Interviewer: A histidine sits on a strand of our target, RNA 2',3'-cyclic phosphodiesterase, hydrogen-bonded to an aspartate from a 91-residue minibinder.

The target sequence is: MCQACMTYMYVYGRGLFSVGKGLAQWESIWHNRKRFGDFMRLFAALPIPDNAAQPLLGLQYGVPGAHWRPRENLHITLCFYGEVKDPMAIKALDEELASINAPALHIEIGEGGMFGGKTPRALWMGIANNPALMALAEACKGAAQRAGIAVERRSYTPHITLAYCRGTTDAQAARYLERLSGFRTPAFEADHFILYRSKLGTDPARYTPKAHYALGGEDWP

The starting binder is: MSAEQVKFFFGYQLETQVINGLDDDDLDMEYLDQMQNYYDDEFVDDFLDLFKKSKKELEKAFDTGDPELYDKVFEKGQKEVEKLIEKYKNR

Structure prediction before any mutation:
Amino acid sequence: MCQACMTYMYVYGRGLFSVGKGLAQWESIWHNRKRFGDFMRLFAALPIPDNAAQPLLGLQYGVPGAHWRPRENLHITLCFYGEVKDPMAIKALDEELASINAPALHIEIGEGGMFGGKTPRALWMGIANNPALMALAEACKGAAQRAGIAVERRSYTPHITLAYCRGTTDAQAARYLERLSGFRTPAFEADHFILYRSKLGTDPARYTPKAHYALGGEDWP
Amino acid sequence: MSAEQVKFFFGYQLETQVINGLDDDDLDMEYLDQMQNYYDDEFVDDFLDLFKKSKKELEKAFDTGDPELYDKVFEKGQKEVEKLIEKYKNR
Repeated sequence: MCQACMTYMYVYGRGLFSVGKGLAQWESIWHNRKRFGDFMRLFAALPIPDNAAQPLLGLQYGVPGAHWRPRENLHITLCFYGEVKDPMAIKALDEELASINAPALHIEIGEGGMFGGKTPRALWMGIANNPALMALAEACKGAAQRAGIAVERRSYTPHITLAYCRGTTDAQAARYLERLSGFRTPAFEADHFILYRSKLGTDPARYTPKAHYALGGEDWP
Repeated sequence: MSAEQVKFFFGYQLETQVINGLDDDDLDMEYLDQMQNYYDDEFVDDFLDLFKKSKKELEKAFDTGDPELYDKVFEKGQKEVEKLIEKYKNR
């Protein structure tokens, strides 16, 4: 029995048992429900080259509850576009991103940080102050707006996520961040950025590159 | 990320978890990462509290087998997340 068939039976079997309905009635309730439709979850990001990624991978230990991001998931998000349904908006976004004229970036890893409120949710390395990076992120936001994709960005902290946390305590996260004090890695040059599709699903997420966009060099006006 | 996308995420994740019998611990952490980066940690805490509450209500409605009740409870959750977003936009 294929995985899709087993998933189907699990979902519909749960509903059938819970409500005391026959299988035909339960299928009628669900097979016509298409509330959400088709979409792609998209984001633009800088990939991390191997010489910068290897030291970051070396930091990924010693925190209970940390779900460490694998090599292929390390990136710096420039703009999160979210769920995009209209294929014409996706095409327009690609065209707008391709028209961005921005320099290659000189990226330095900054200090460690975390996101989280009541409990830690993510542990990350920040990016040293970089006006060109901030300008590129803003250009990626502008590209979406011109393509008809709403982006409401109140703040933006560029970072490379190292872990998502489940059951990590504040004390454990704080000790980790103290351990990151003084961490240094060579700066690297970013000469392109990528439009990724993020497939919804399990941890870790799967990213599919949809397009690559060159960052310029010496030709800047 | 927009208010409409936050509402979409809330509803999509909620319905997916209820239909598939998933735990709330499987919520999409990458989306939460972006939500924190674009809004703040306090918003994400409130979002998660609302999500847990709405999930319990929707599971109860799902278990009745009444699709009209299910849809009513789902839309109640959508209105509640709209109010949460407006609270944080006006702050």

How are edits judged?

Designer: All structures and binding effects here are computed, not measured. Each variant is compared with the baseline, the best design so far. Edited residues belong to the binder, and the partners they touch belong to the target.

Interviewer: What about Gln5 to Asn, Ile19 to Leu and Asp71 to Glu?

Designer: Gln5 hydrogen-bonds to Tyr81's backbone, Ile19 grazes Trp30, and Asp71 forms salt bridges with Arg33 and Arg35. The variant ranks higher and becomes the baseline. Glu71 keeps Arg35 and reaches Ile29, while Asn5 and Leu19 touch little. Binder Tyr31 also gains target Glu83. These added contacts may help, but no edit earns individual credit.

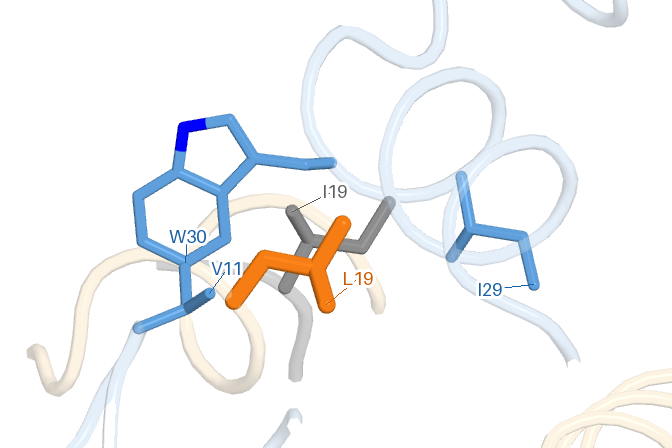
Ile19 to Leu, with the old side chain gray, the new one orange, and target Val11, Ile29 and Trp30 blue. Here and below, any dashes link polar atoms that lie close in one sampled model; only those that persist from model to model count as bonds in the text.

Interviewer: And Glu15 to Leu, Glu30 to Lys and Asp41 to Ser?

Designer: Glu15 pairs with Arg35, Glu30 hydrogen-bonds to Tyr207, and Asp41 holds Gly116 and Arg121. This is a far poorer predicted binder. Those bonds vanish and the binder shifts. Removing acids while adding lysine probably suits this arginine-rich site badly.

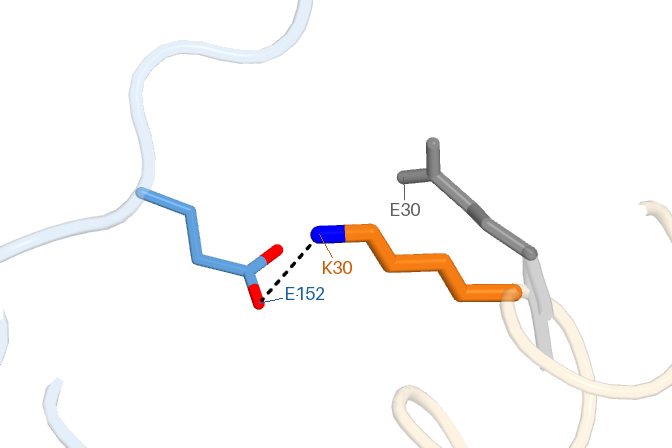
Glu30 to Lys, with the old binder overlaid on the new pose and target Glu152 shown.

Interviewer: What of Gln34 to Gly, Asn37 to Gln and Asp41 to Asn?

Designer: Gln34 touches Thr77 and Phe80, Asn37 bonds to the Arg154 and Thr157 backbones, and Asp41 pairs with Arg121. The ranking hardly moves, so the baseline stays. Gly34 touches little, and Gln37 rests against Tyr156. Asn41 hydrogen-bonds to Gly116 and Arg121, suggesting a neutral polar group can serve there.

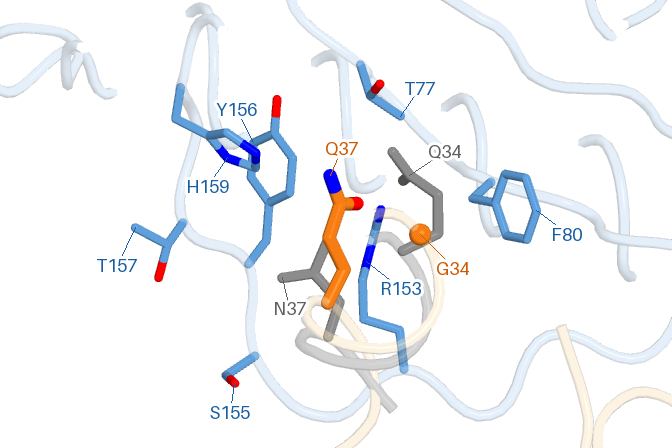
Asn37 to Gln and Gln34 to Gly, with target Thr77, Phe80, Tyr156 and Thr157.

Interviewer: Asp45 to Leu with Glu71 to Asp?

Designer: Asp45 engages Gly117, Lys118 and Arg121, while Glu71 contacts Ile29 and Arg35. Predicted binding is about the same. Leu45 merely brushes Arg121, and Asp71 keeps Arg35 and adds Asn32. Asp45's bonds may be dispensable, or their loss offset.

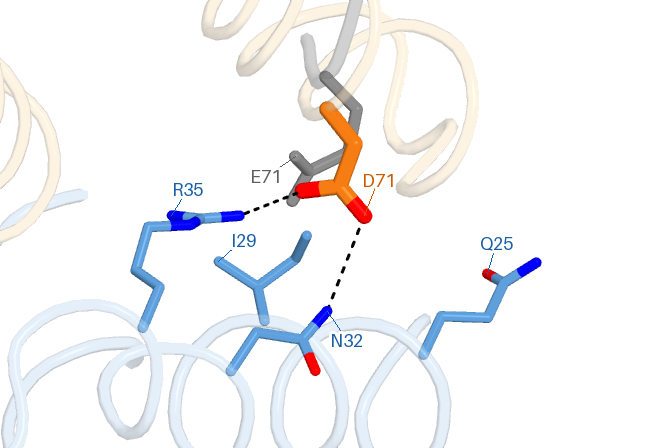
Glu71 to Asp, with target Ile29, Asn32 and Arg35.

Interviewer: How about Leu32 to Ser, Asp45 to Glu and Glu75 to Asp?

Designer: Leu32 skims Arg121, Asp45 pairs with it, and Glu75 has no lasting partner. This ranks level with the baseline. Glu45 lies against Gly117 and Lys118 without the salt bridge, again suggesting that bridge is optional. Ser32 and Asp75 engage nothing consistently.

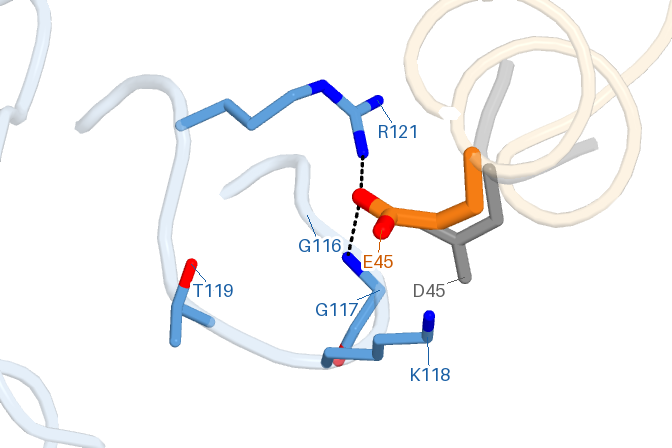
Asp45 to Glu, with target Gly117, Lys118 and Arg121.

Interviewer: And Gln36 to Asn with Lys89 to Arg?

Designer: Gln36 leans on Phe115, and Lys89 grazes Glu152 and Arg154. The pair is predicted to strengthen binding and joins the baseline. Asn36 keeps Phe115 and hydrogen-bonds to Arg121, while Arg89 forms a salt bridge with Glu152. Either new polar link could explain the gain.

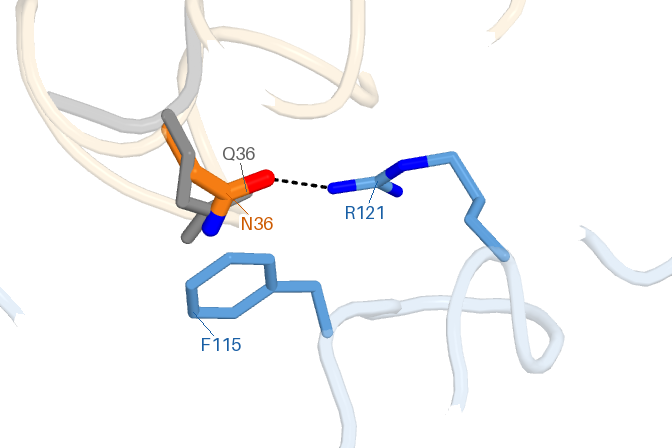
Gln36 to Asn, with target Phe115 and Arg121.

Interviewer: What happens with Asp33 to Phe and Asn37 to Leu?

Designer: Both lie on the second helix. Asp33 hydrogen-bonds to that histidine, His159, plus Thr161 and Tyr164, while Asn37 bonds to target backbone. The variant ranks far lower. Both replacements touch His159, but the hydrogen bonds disappear. Hydrophobic bulk seems a poor substitute in this polar pocket.

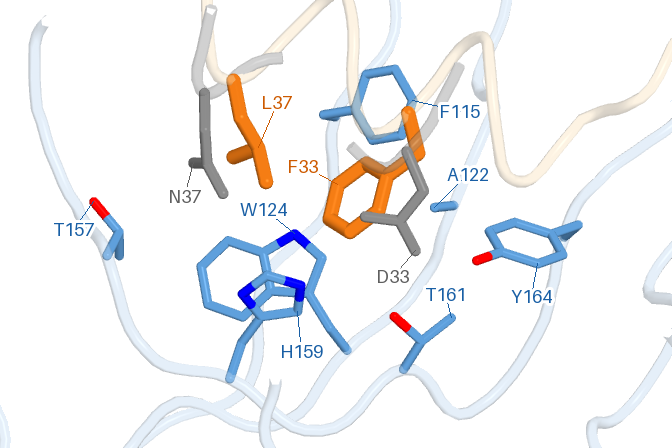
Asp33 to Phe and Asn37 to Leu, with target Phe115, His159, Thr161 and Tyr164.

Interviewer: Asn20 to Ala, Asn36 to Gln and Thr64 to Ser?

Designer: Only Asn36 has steady partners, Phe115 and Arg121. This is a poorer predicted binder. Ala20 and Ser64 make glancing contacts, and Gln36 loses the Arg121 hydrogen bond. The shorter amide probably fits better, though it is never edited alone.

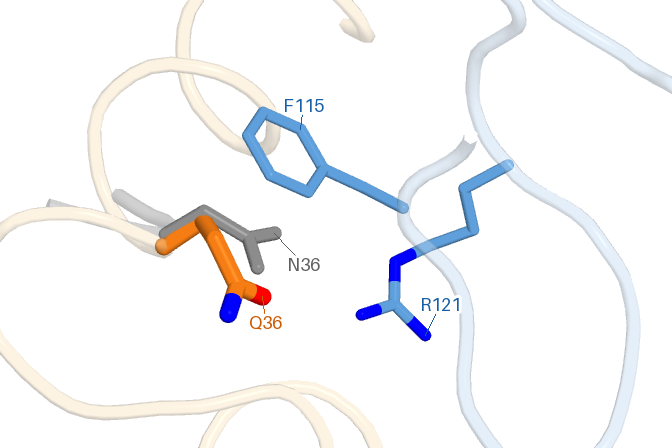
Asn36 to Gln, with target Phe115 and Arg121.

Interviewer: What about Asn5 to Val, Phe8 to Leu and Arg89 to Asn?

Designer: Asn5 bonds to Glu83, Phe8 nestles against Phe36 and Phe39, and Arg89 pairs with Glu152. These edits are predicted to weaken binding greatly. Val5 and Leu8 scarcely reach the target, and Asn89 hydrogen-bonds to Glu152 without a charge. Lost aromatic packing and lost polar links may both matter.

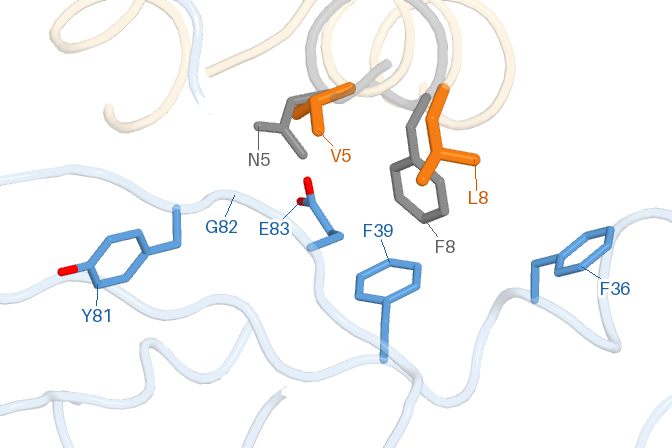
Phe8 to Leu and Asn5 to Val, with target Phe36, Phe39 and Glu83.

Interviewer: And Tyr12 to Phe, Asp25 to Glu and Tyr70 to Trp?

Designer: Tyr12 touches Arg33, Phe36 and Leu200, Asp25's backbone bonds to Arg166, and Tyr70 meets Trp26 and Ile29. The ranking is essentially unchanged. The Leu200 and Trp26 contacts go but the others persist, probably because each edit preserves the chemistry.

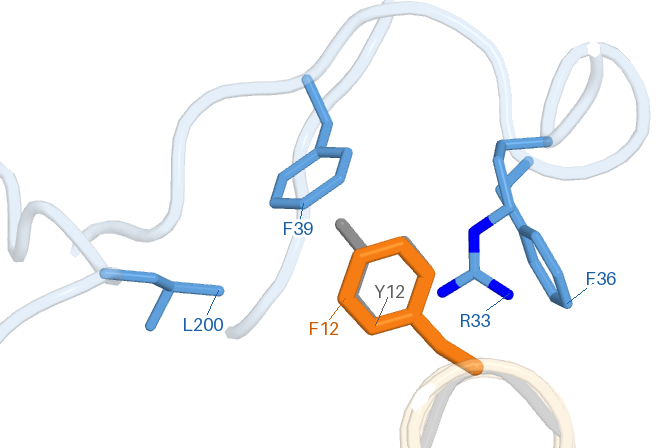
Tyr12 to Phe, with target Arg33, Phe36, Phe39 and Leu200.

Interviewer: Leu19 to Val, Asn20 to Trp and Glu30 to Met?

Designer: In this baseline Leu19 rests on Ile29 and Trp30, Asn20 lacks a steady partner, and Glu30 bonds to Tyr207. The variant ranks lower. Val19 and Trp20 touch little, while Met30 meets Phe43, Phe80 and Tyr207 without hydrogen bonding. Taken with the lysine variant, this hints that position 30 prefers an acid.

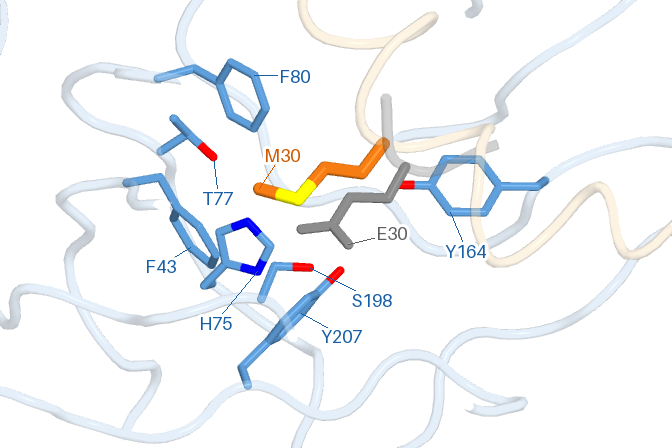
Glu30 to Met, with target Phe43, Phe80, Tyr164 and Tyr207.

Interviewer: How do Tyr12 to Arg, Asp28 to Glu and Tyr39 to Asn fare?

Designer: Tyr12 lies against Arg33, Phe36 and Leu200, Asp28 pairs with Arg41, and Tyr39 contacts Arg154 and Ser155. The result is a poorer predicted binder. Arg12 touches Phe36 and Phe39, but Glu28 and Asn39 disengage. Losing the salt bridge or either ring could be responsible.

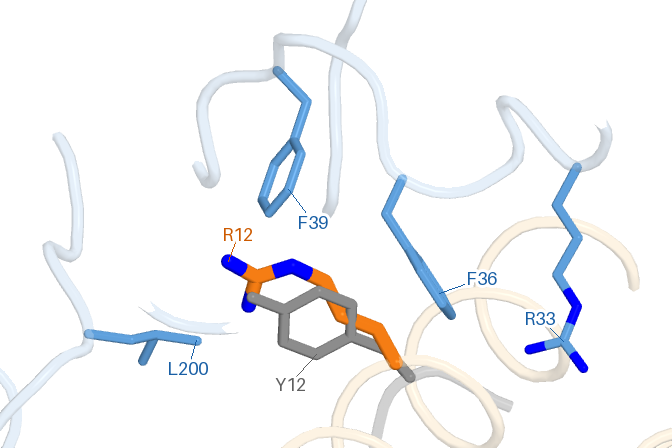
Tyr12 to Arg, with target Arg33, Phe36, Phe39 and Leu200.

Interviewer: Leu19 to Ile with Glu71 to Leu?

Designer: Leu19 contacts Ile29 and Trp30, and Glu71 pairs with Arg35. Predicted binding stays about level. Ile19 makes only faint contacts, and Leu71 settles on Ile29. Target Arg35 loses its bridges to binder positions 15 and 71, so these appear nonessential.

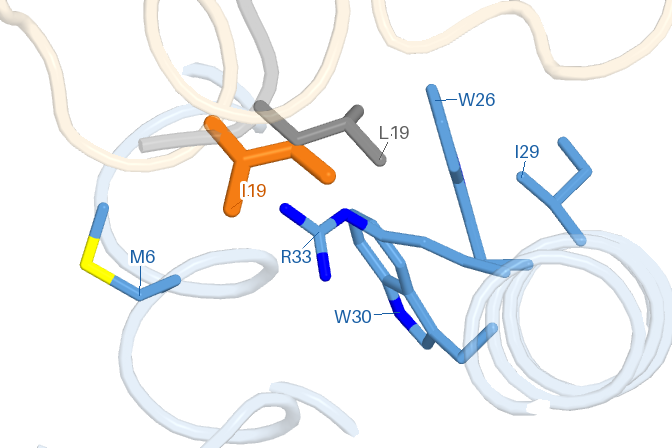
Leu19 to Ile, with target Ile29, Trp30 and Arg33.

Interviewer: What of Asn5 to Arg, Asn37 to Ser and Asp41 to Tyr?

Designer: Asn5 bonds to Glu83, Asn37 to the Arg154, Ser155 and Thr157 backbones, and Asp41 to Gly116 and Arg121. This ranks much lower. Arg5 finds Tyr81's backbone, Ser37 hardly makes contact, and Tyr41 packs without polar bonds. Since amides at 37 and 41 are tolerated, serine may be too short or tyrosine too bulky, though Arg5 could contribute.

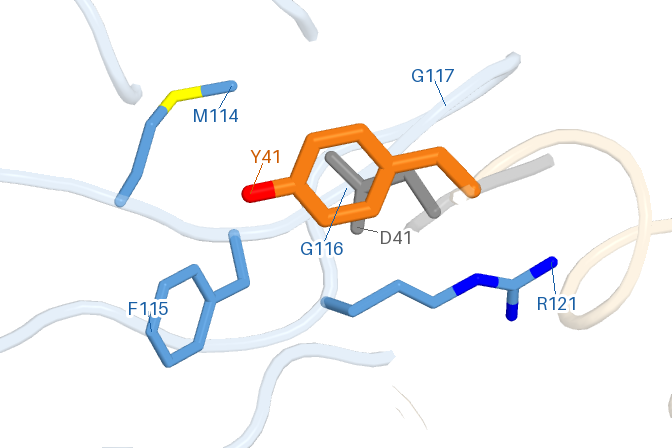
Asp41 to Tyr, with target Phe115, Gly116 and Arg121.

Interviewer: And Leu19 to Tyr with Tyr38 to Phe?

Designer: Leu19 touches Ile29 and Trp30, while Tyr38 hydrogen-bonds to Glu152 and, backbone to backbone, Arg154. The variant ranks about the same. Tyr19 meets Trp30 and Arg33. Phe38 still lies against Glu152 and keeps the backbone bond, suggesting the hydroxyl adds little.

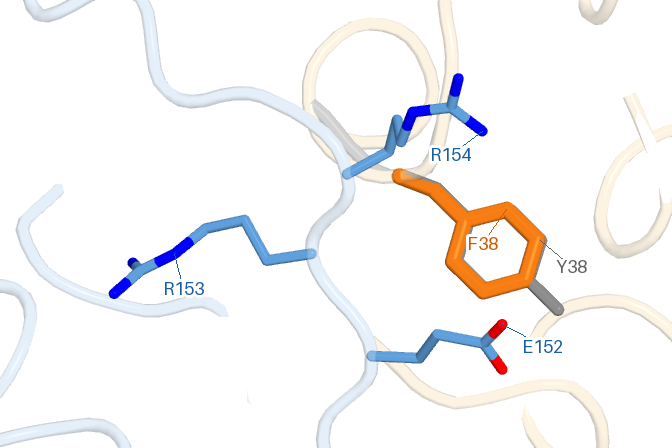
Tyr38 to Phe, with target Glu152, Arg153 and Arg154.

Interviewer: What about Leu27 to Met, Tyr31 to Lys and Tyr38 to Trp?

Designer: Leu27's backbone bonds to Arg166, Tyr31 contacts Arg41, Phe80 and Glu83, and Tyr38 holds Glu152 and Arg154. The edits are predicted to weaken binding. Met27 disengages, Lys31 pairs with Glu83 but sits near positive Arg41, and Trp38 bonds to Glu152's backbone while losing Arg154. Charge repulsion or the lost backbone bonds may explain the drop.

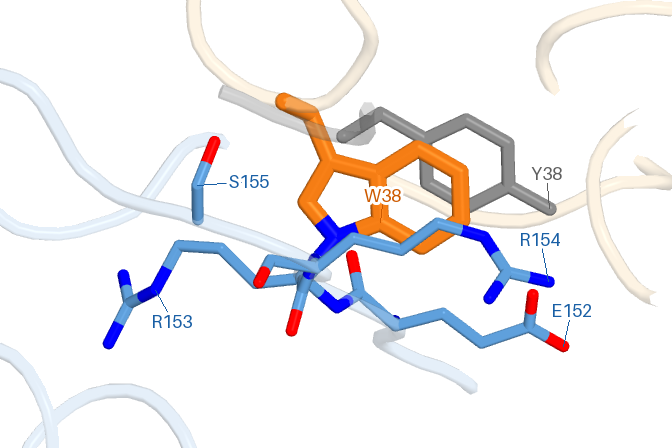
Tyr38 to Trp, with target Glu152, Arg153, Arg154 and Ser155.

Interviewer: Which design comes out on top?

Designer: The one carrying Gln5 to Asn, Ile19 to Leu, Gln36 to Asn, Asp71 to Glu and Lys89 to Arg. It is a better predicted binder than the start, with a confidently modelled interface.

Its sequence is: MSAENVKFFFGYQLETQVLNGLDDDDLDMEYLDQMNNYYDDEFVDDFLDLFKKSKKELEKAFDTGDPELYEKVFEKGQKEVEKLIEKYRNR

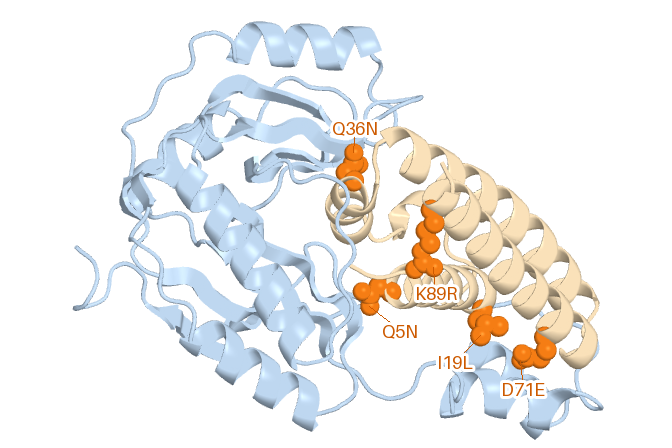
The final complex, with the target pale blue, the binder pale orange and the changed side chains as orange spheres.

Interviewer: So what does this target want from a binder?

Designer: Grouped edits leave individual roles uncertain, but the predictions favor a polar center: binder Asp33 against target His159, Thr161 and Tyr164, and binder Asp28 and Glu30 against target Arg41 and Tyr207. They favor an amide at binder position 37, Asn36 and Asp or Asn at 41 facing target Arg121, and Arg89 facing target Glu152. Around that center, they favor aromatic rings at binder positions 8, 12, 31, 38 and 39, with Tyr or Phe at 12 and 38.

Binder positions 19, 45 and 71 look more forgiving. The edits to avoid put hydrophobic side chains in place of the central hydrogen-bonding groups, strip away those rings, or add positive charge at 30 or 31.